The target is phospholipase A2 from birds (Neognathae).

Target sequence: MKFLTLLFLLSVGAASADVSPRAMWLFRKLIKCTLPDSHPLLDFNGYGCYCGLGGSGTPVDELDRCCQVHDNCYEQAKKLDSCRFLLDNPYTKSYKYSCSNGEITCSSKNDECSAFICNCDRTAAMCFANTPYNPENKYLDKKKYCQ

Starting minibinder: QSLISILKRFLYTPEFRQMVRAFHNQLVAEDENEEEETEEELEDDFEELHLFMREMHERALDAIEAQQ

Predicted starting complex, target first:
């Protein structure tokens, strides 16, 4: 079992199409601030054309547009001279925040890059909380609907 | 695929659940913004992570199998 366990971790980690939970953990916590009853890793990964890894085509609804804006925000962060991300992945940037009464505050102690990423995540979490969720758009056939 | 089938069955074992528990403990310990969470909230977060990692790995294995 230990050999199969190690083989499993190595093979799936290298081939995964989904966003790593370690990379998403901080963003997940922001979403839990605005949507405390949600399960963000289960609810939003693989939603529409833009929620989760990658994105293409026309967003299928308003929630998918929230994710498109978030994806674009991360692409903007990559263009900032002050930002360098591990494996070119903005999800890996740590930042400081607080949550009070369902409201996210990005700390003034964040450096420029952390502040930018925190604002990307905060905006998306607020967007998710104000937008209807459409279960039929979960795990959409992207080849068919995201052209 | 015999190997892919073995790996998929592993996702439903107590051993896999224990691996996810260890990973969740690391995430909690590493969180610089750690808020005080109730034991119930921590367990709910773990169950979400467990289901997600199982789903994620199963989808990756399905994709590999479909290429063969």
């Amino acid at each position: 079992m230990k050999f199969l366990t190690l083989l499993f971790l190595l093979s799936v980690g290298a081939a995964s199409a989904d966003v790593s939970p370690r990379a998403m953990w901080l963003f997940r916590k922001l979403i839990k601030c605005t949507l405390p009853d949600s399960h963000p890793l289960l609810d939003f990964n693989g939603y529409g054309c833009y929620c989760g890894l990658g994105g293409s085509g026309t967003p299928v609804d308003e929630l998918d547009r929230c994710c498109q804006v978030h994806d674009n925000c991360y692409e903007q962060a990559k263009k900032l001279d002050s930002c360098r991300f591990l494996l070119d992945n903005p999800y890996t940037k740590s930042y400081k925040y607080s949550c009070s009464n369902g409201e996210i505050t990005c700390s003034s102690k964040n450096d420029e890059c952390s502040a930018f990423i925190c604002n990307c995540d905060r905006t998306a979490a607020m967007c998710f909380a104000n937008t209807p969720y459409n279960p039929e758009n979960k795990y959409l056939d992207k080849k068919k609907y995201c052209q | 695929q015999s190997l892919i089938s073995i790996l998929k069955r592993f996702l439903y074992t107590p051993e896999f659940r224990q691996m996810v528990r260890a990973f969740h403990n690391q995430l909690v310990a590493e969180d610089e913004n750690e808020e005080e969470e109730t034991e119930e909230e921590l367990e709910d977060d773990f169950e979400e992570l467990h289901l997600f990692m199982r789903e994620m790995h199963e989808r990756a294995l399905d994709a590999i199998e479909a290429q063969q």

Every structure and every verdict on binding here comes from a prediction, not a measurement.

## Step 1: N33D + M56N

The binder's loop residue Asn33 hydrogen-bonds to the backbone of target Tyr95 and Tyr97, while Met56, in binder helix 3, rests on target Asp18 and Pro21. Once N33D + M56N is introduced, the predicted interaction weakens, so the starting design stays.

Asp33 gives up the backbone bonds for a salt bridge with target Lys29, and Asn56 only grazes the target. The new charge pair probably cannot repay the lost bonds and packing.

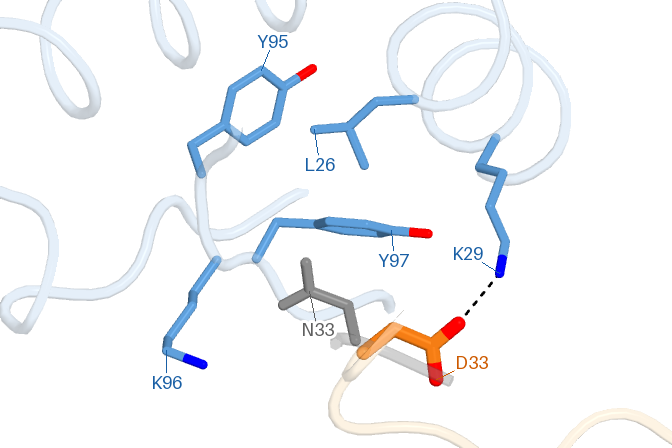
N33D near target Lys29, Tyr95 and Tyr97, with the old side chain gray, the new one orange and target residues blue. Throughout, dashed lines are the polar contacts of just the one model drawn; the text follows the consensus of the predictions, so the two can differ.

## Step 2: F52L + E55D

In binder helix 3, Phe52 lies against target Pro21, Leu41 and Asn45, and Glu55 hydrogen-bonds to target Tyr139. The binder with F52L + E55D is a far weaker predicted hit than the starting design and is dropped.

Asp55 keeps the hydrogen bond, but Leu52 reaches only target Leu41 and Leu42, and the binder shifts. A leucine may be too small to span the surface the ring covers.

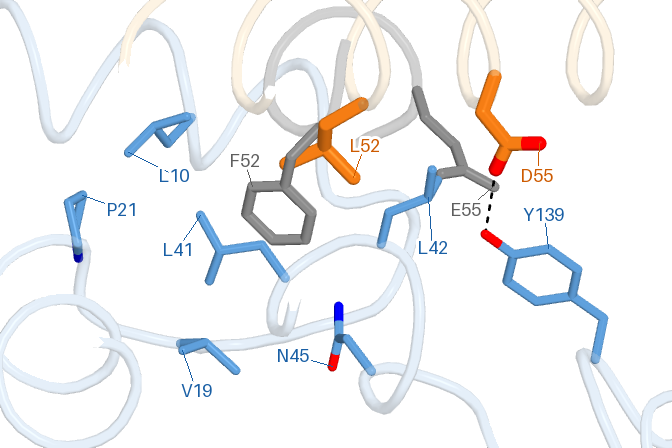
F52L + E55D beside target Pro21, Leu41, Leu42 and Tyr139.

## Step 3: D45Q + F52T + R59Y + A60W

Binder Asp45 and Arg59 form salt bridges with target Arg28 and Asp18, respectively. Phe52 covers the patch around target Leu41, and Ala60 makes only glancing contact. The predicted effect of these four swaps on binding is strongly negative, and none is kept.

The binder cannot be placed reliably, so its new contacts are unknown. Removing both charges and the buried ring together is plausibly too much.

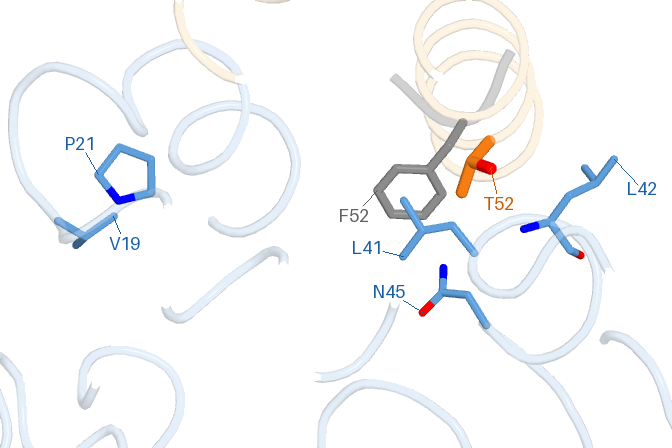
F52T with target Pro21, Leu41 and Asn45.

## Step 4: F10I + E48T

Phe10, in binder helix 1, touches target Met1 and Thr5. Binder Glu48 pairs with target Arg28, hydrogen-bonds to the backbone of target Leu41 and lies along nearby His39 and Leu42. With F10I + E48T, computed binding comes out far weaker than for the starting design.

No trustworthy structure emerges. Threonine is short and uncharged, so it is unlikely to do the glutamate's several jobs.

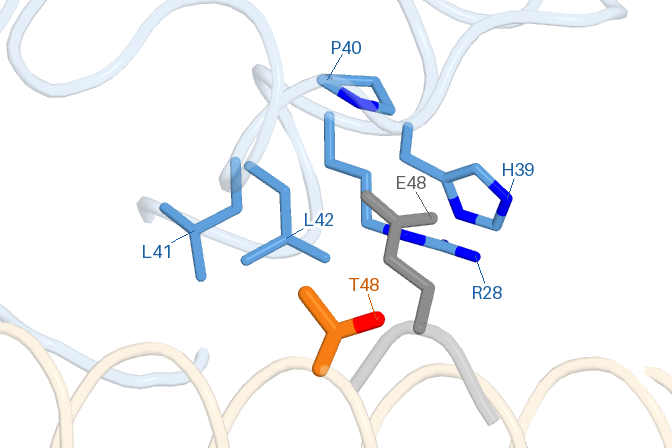
E48T with target Arg28, His39 and Leu41.

## Step 5: F10A + E48Y

Binder Phe10, on target Met1 and Thr5, now becomes alanine, and Glu48, which links target Arg28 and Leu41, becomes tyrosine. Once these swaps are introduced, the modelled interaction weakens sharply, and both are discarded.

Tyr48 leans on target Leu41 and Leu42 but makes neither polar bond, Ala10 keeps little contact, and the binder moves. Bulk seems a poor substitute for the acid, although losing Phe10 may contribute.

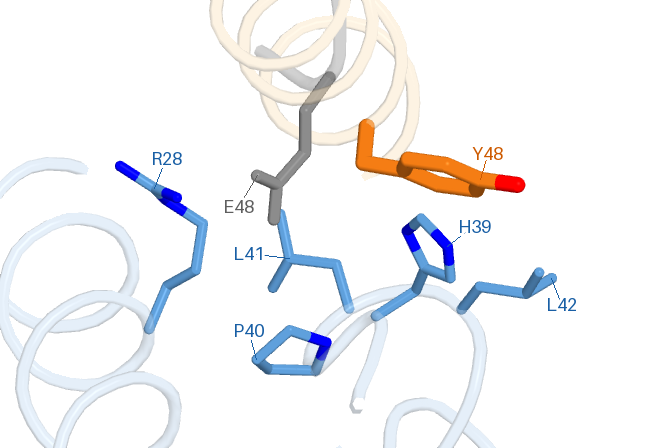
E48Y beside target Arg28, Leu41 and Leu42.

## Step 6: D45N + R59V

Binder Asp45 pairs with target Arg28, while Arg59 pairs with target Asp18 and rests on target Tyr139. The binder with D45N + R59V is a weaker predicted hit than the starting design, which stays.

The binder's new Asn45 holds Arg28 through a hydrogen bond in place of the salt bridge, and Val59 finds no lasting partner. Salt bridges to target Lys29 and Lys32 also disappear, suggesting that reduced charge pairing is the cost.

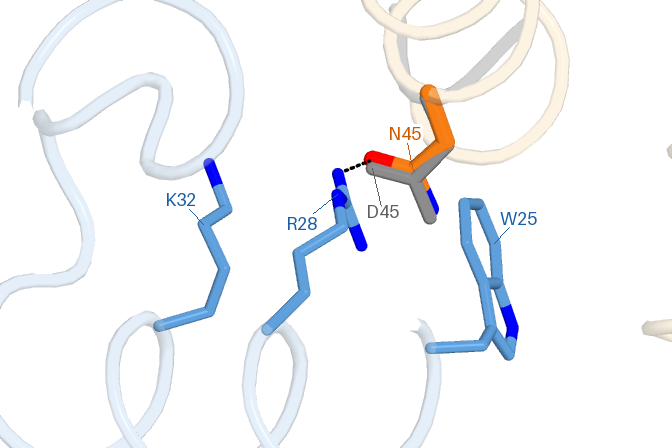
D45N near target Trp25, Arg28 and Lys32.

## Step 7: F23Q + N33V + H57F + R59Y

Phe23, in binder helix 2, sits on target Pro21 and Arg22, and His57 on target Phe8 and Val12. Binder Asn33 holds the target backbone around Tyr97, and Arg59 pairs with target Asp18. The computed effect of the four swaps on binding is negative, so they are dropped.

The binder shifts, Gln23 just brushes Pro21, and the other new residues make no stable contact. Any of these losses could be responsible.

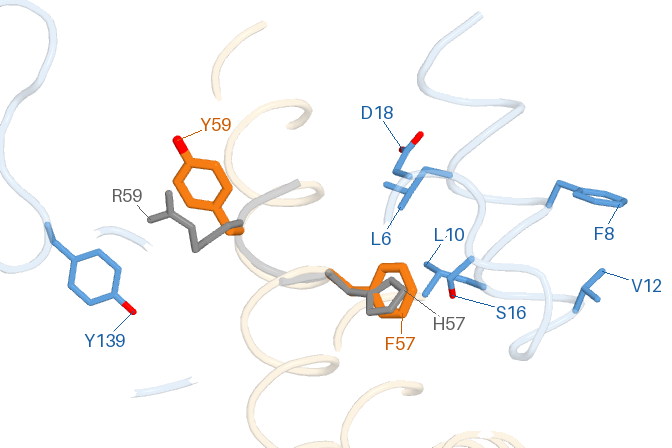
H57F + R59Y with target Phe8, Val12, Asp18 and Tyr139.

## Step 8: V20A + F23L

In binder helix 2, Val20 has no lasting target contact, while Phe23 touches target Pro21 and Arg22. With V20A + F23L, predicted binding comes out stronger than for the starting design. This becomes the best design so far.

Leu23 still meets Pro21, now joined by binder Leu27. Binder Asp45 gains contact with target Trp25, and Phe52 with target Met24, though some contacts elsewhere fade. Smaller nonpolar side chains may let their neighbours settle closer, but neither swap can be credited alone.

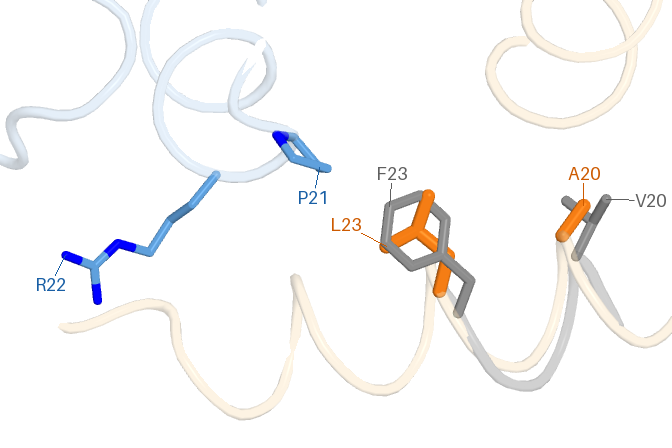
V20A + F23L with target Pro21 and Arg22.

## Step 9: R9E + E34P + M56T + H57S

Binder Arg9 and Glu34 have no regular target partners, Met56 now only grazes target Asn45, and His57 lies on target Phe8 and Val12. Once these swaps are introduced, the predicted interaction strengthens, and all four are carried forward.

The new side chains hardly touch the target, so their own contacts do not explain the gain. In the binder loop, however, Asp31 and Asn33 gain contacts with target Lys29, and Glu32 hydrogen-bonds to target Ser94. Pro34 might stiffen the loop in a useful shape.

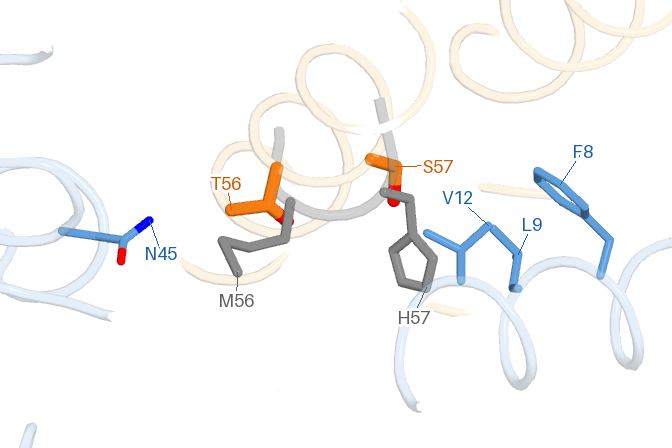
M56T + H57S with target Phe8, Leu9, Val12 and Asn45.

## Step 10: F10H + N33E

Binder Phe10 now rests on target Thr5 and Leu9, and Asn33 hydrogen-bonds with target Lys29, Tyr95 and Tyr97. The binder with F10H + N33E is a weaker predicted hit than the best design so far and is set aside.

His10 loses its hold, and Glu33 only skims target Tyr97 and Ser98. Asparagine's amide can both donate and accept hydrogen bonds, which may be why aspartate, valine and glutamate all miss its backbone contacts.

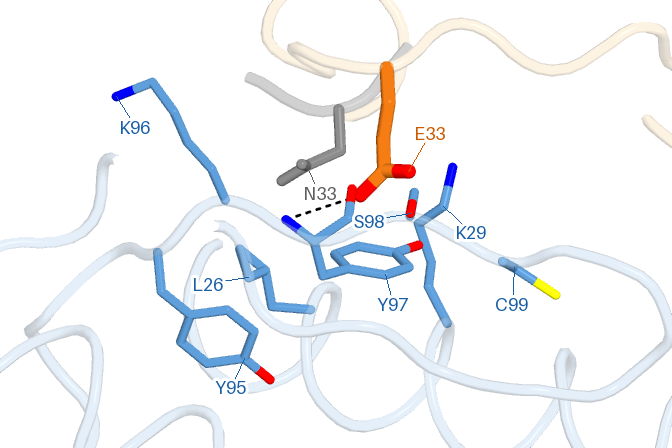
N33E near target Lys29, Tyr95, Tyr97 and Ser98.

## Step 11: L7W + D44L + D45Q + F52Q

Binder Leu7 touches target Phe8, Asp44 hydrogen-bonds to target His39, Asp45 pairs with target Arg28, and Phe52 covers target Met24, Leu41 and Asn45. The modelled effect of these swaps on binding is strongly negative, and none is kept.

Each new residue still touches the target, but the binder shifts. Leu44 lacks the hydrogen bond, Gln45 the salt bridge and Gln52 the packing on Leu41. Contact alone apparently cannot replace matched chemistry.

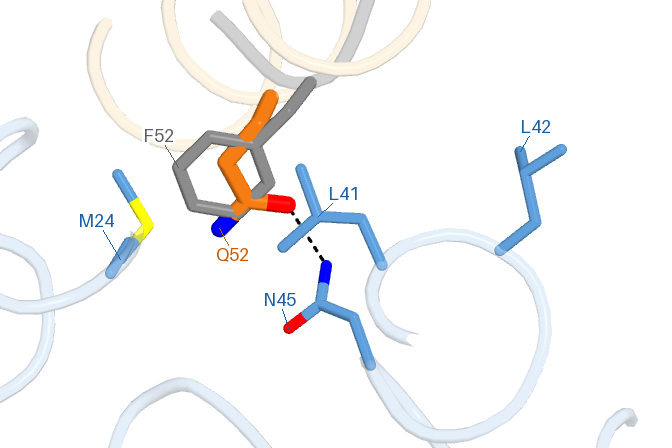
F52Q beside target Met24, Leu41 and Asn45.

## Step 12: F52N + L61W

Binder Phe52 sits on target Met24, Leu41 and Asn45, and Leu61, further along helix 3, meets target Phe8. With F52N + L61W, predicted binding comes out weaker than for the best design so far, which stays.

Asn52 hydrogen-bonds to the backbone of target Leu41, and Trp61 to that of target Ser11. These bonds probably do not make up for the ring's broad nonpolar contact.

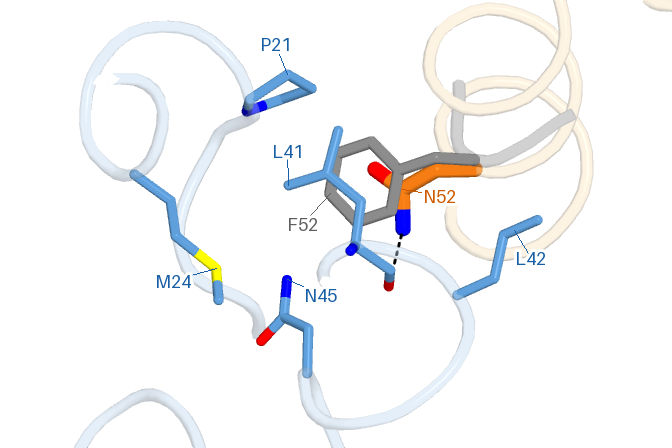
F52N with target Met24, Leu41 and Asn45.

## Step 13: F10Y + A60M

Binder Phe10 lies on target Thr5 and Leu9, while Ala60 just reaches target Val12. Once F10Y + A60M is introduced, the predicted interaction persists essentially unaltered, and the swaps are not adopted.

Tyr10 only brushes Thr5, and Met60 finds no stable partner. Since loosening this packing costs little, position 10 may be a minor contributor.

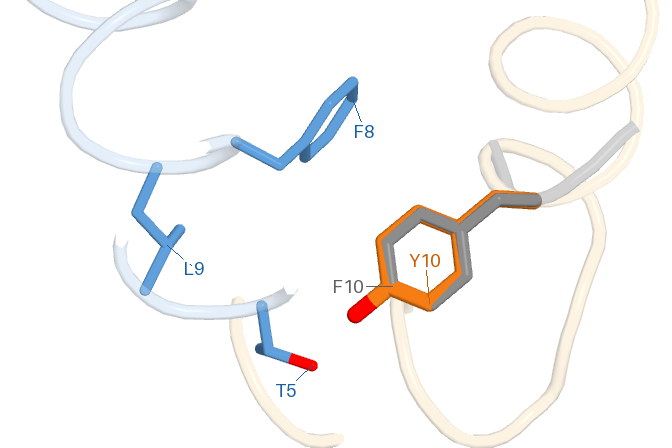
F10Y near target Thr5, Phe8 and Leu9.

## Step 14: D31E + D45Q

Binder Asp31 forms a salt bridge with target Lys29, and Asp45 forms one with target Arg28 while touching target Trp25. The binder with D31E + D45Q is a weaker computed hit than the best design so far and is dropped.

Glu31 keeps its salt bridge and adds a hydrogen bond to Trp25. Gln45 keeps the packing but loses the charge pair, a likely cause, although the loop's contacts also rearrange.

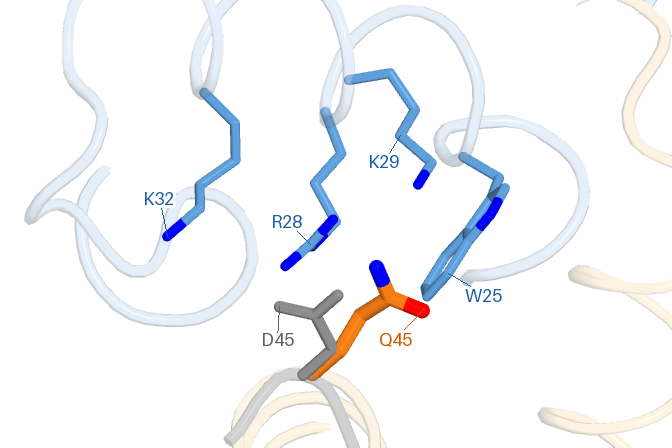
D45Q beside target Trp25, Arg28 and Lys29.

## Step 15: F10S + D31Q + D44N + E55W

Binder Phe10 touches target Thr5 and Leu9, and the acids Asp31, Asp44 and Glu55 bond to target Lys29, His39 and Tyr139, respectively. The predicted effect of these swaps on binding is strongly negative, so all are discarded.

Ser10, Gln31 and Asn44 make little or no contact, Trp55 moves onto target Leu53, and the binder shifts. Losing several polar anchors at once probably loosens the fit.

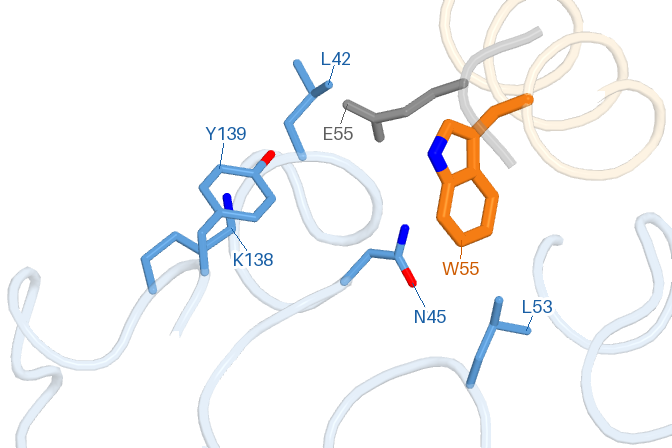
E55W with target Leu42, Leu53 and Tyr139.

## Step 16: D44E + F52E + E55D + R59E

Along binder helix 3, Asp44 bonds to target His39, Phe52 covers target Met24 and Leu41, and Glu55 and Arg59 both touch target Tyr139. With these swaps, computed binding comes out far weaker than for the best design so far.

The placement is too uncertain to read contacts from. Putting a charge where Phe52 meets a largely nonpolar patch is a plausible penalty.

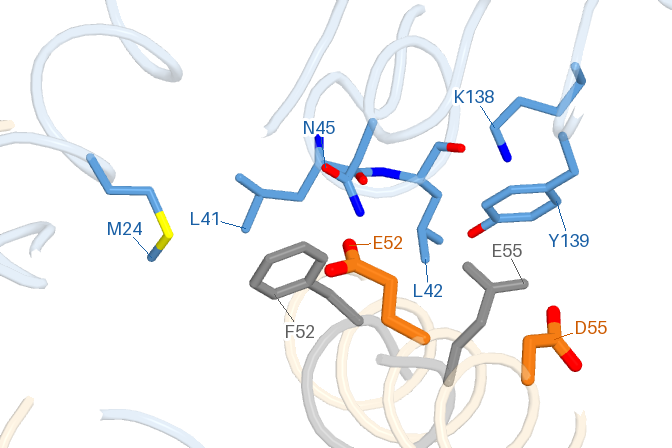
F52E + E55D laid onto the earlier design's pose, near target Met24, Leu41 and Tyr139.

## Step 17: L7V + L23W + E55F + L61M

Binder Leu7 and Leu61 rest on target Phe8, Leu23 now only grazes target Pro21, and Glu55 hydrogen-bonds to target Tyr139. Once the four swaps are introduced, the modelled interaction weakens, and they are dropped.

Trp23 lies against Pro21, but Val7 moves to the target's own Leu7, Met61 loses contact and Phe55 merely skims target Leu42. The losses at Phe8 and Tyr139 probably outweigh the added packing.

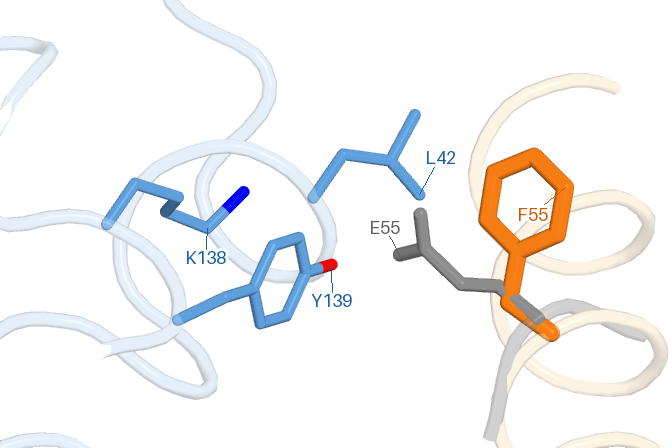
E55F near target Leu42, Lys138 and Tyr139.

## Step 18: A22G + E32P

Ala22, in binder helix 2, has no lasting target contact, and loop residue Glu32 hydrogen-bonds to target Ser94. The binder with A22G + E32P is predicted to be a hit comparable to the best design so far, which is retained.

Pro32 rests on target Arg22, and its backbone hydrogen-bonds to target Lys96. The loop appears to trade its old contacts for others of similar worth.

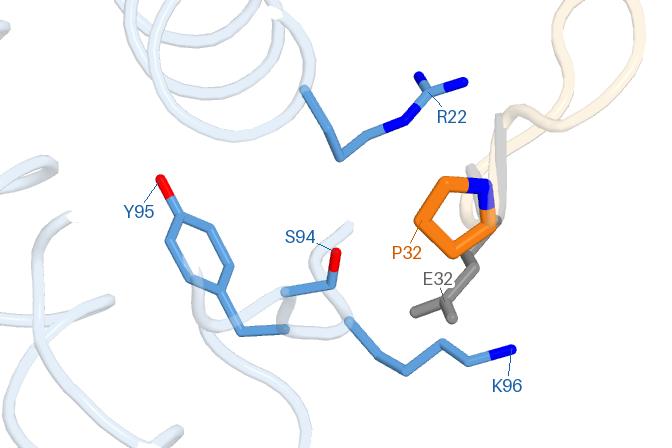
E32P with target Arg22, Ser94 and Lys96.

## What the predictions favor

The best design overall comes from step 9 and carries R9E + V20A + F23L + E34P + M56T + H57S. Its predicted binding is far stronger than the starting design's, and its interface is modelled with confidence.

Final sequence: QSLISILKEFLYTPEFRQMARALHNQLVAEDENPEEETEEELEDDFEELHLFMRETSERALDAIEAQQ

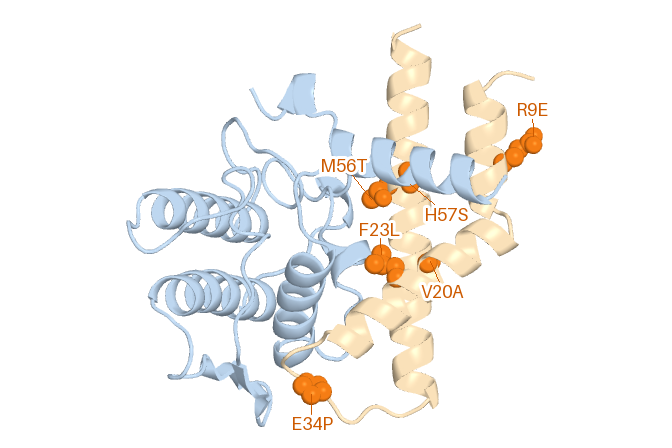
The final complex, with the target pale blue, the binder pale orange and side chains that differ from the start as orange spheres.

Every step combines swaps, so the role of each position is an inference. The predictions favor a binder whose helix 3 offers acids at positions 45 and 48 to target Arg28, and a phenylalanine at 52 to target Met24 and Leu41. Binder Asp44 and Glu55 flank this core with hydrogen bonds to target His39 and Tyr139.

In the binder loop, they favor Asn33 against the backbone of target Tyr95 and Tyr97, an acid at 31 for target Lys29, and possibly proline at 34. In helix 2, compact nonpolar residues at 20 and 23 seem to help Leu27 settle on target Pro21, Arg22 and Trp25. Binder positions 56 and 57 accept small polar side chains, while 10 tolerates tyrosine and 32 proline.

The predictions argue against making binder Phe52 smaller or polar, removing the charge from Asp45 or Glu48, replacing Asn33, or putting a bulky aromatic in place of Glu55.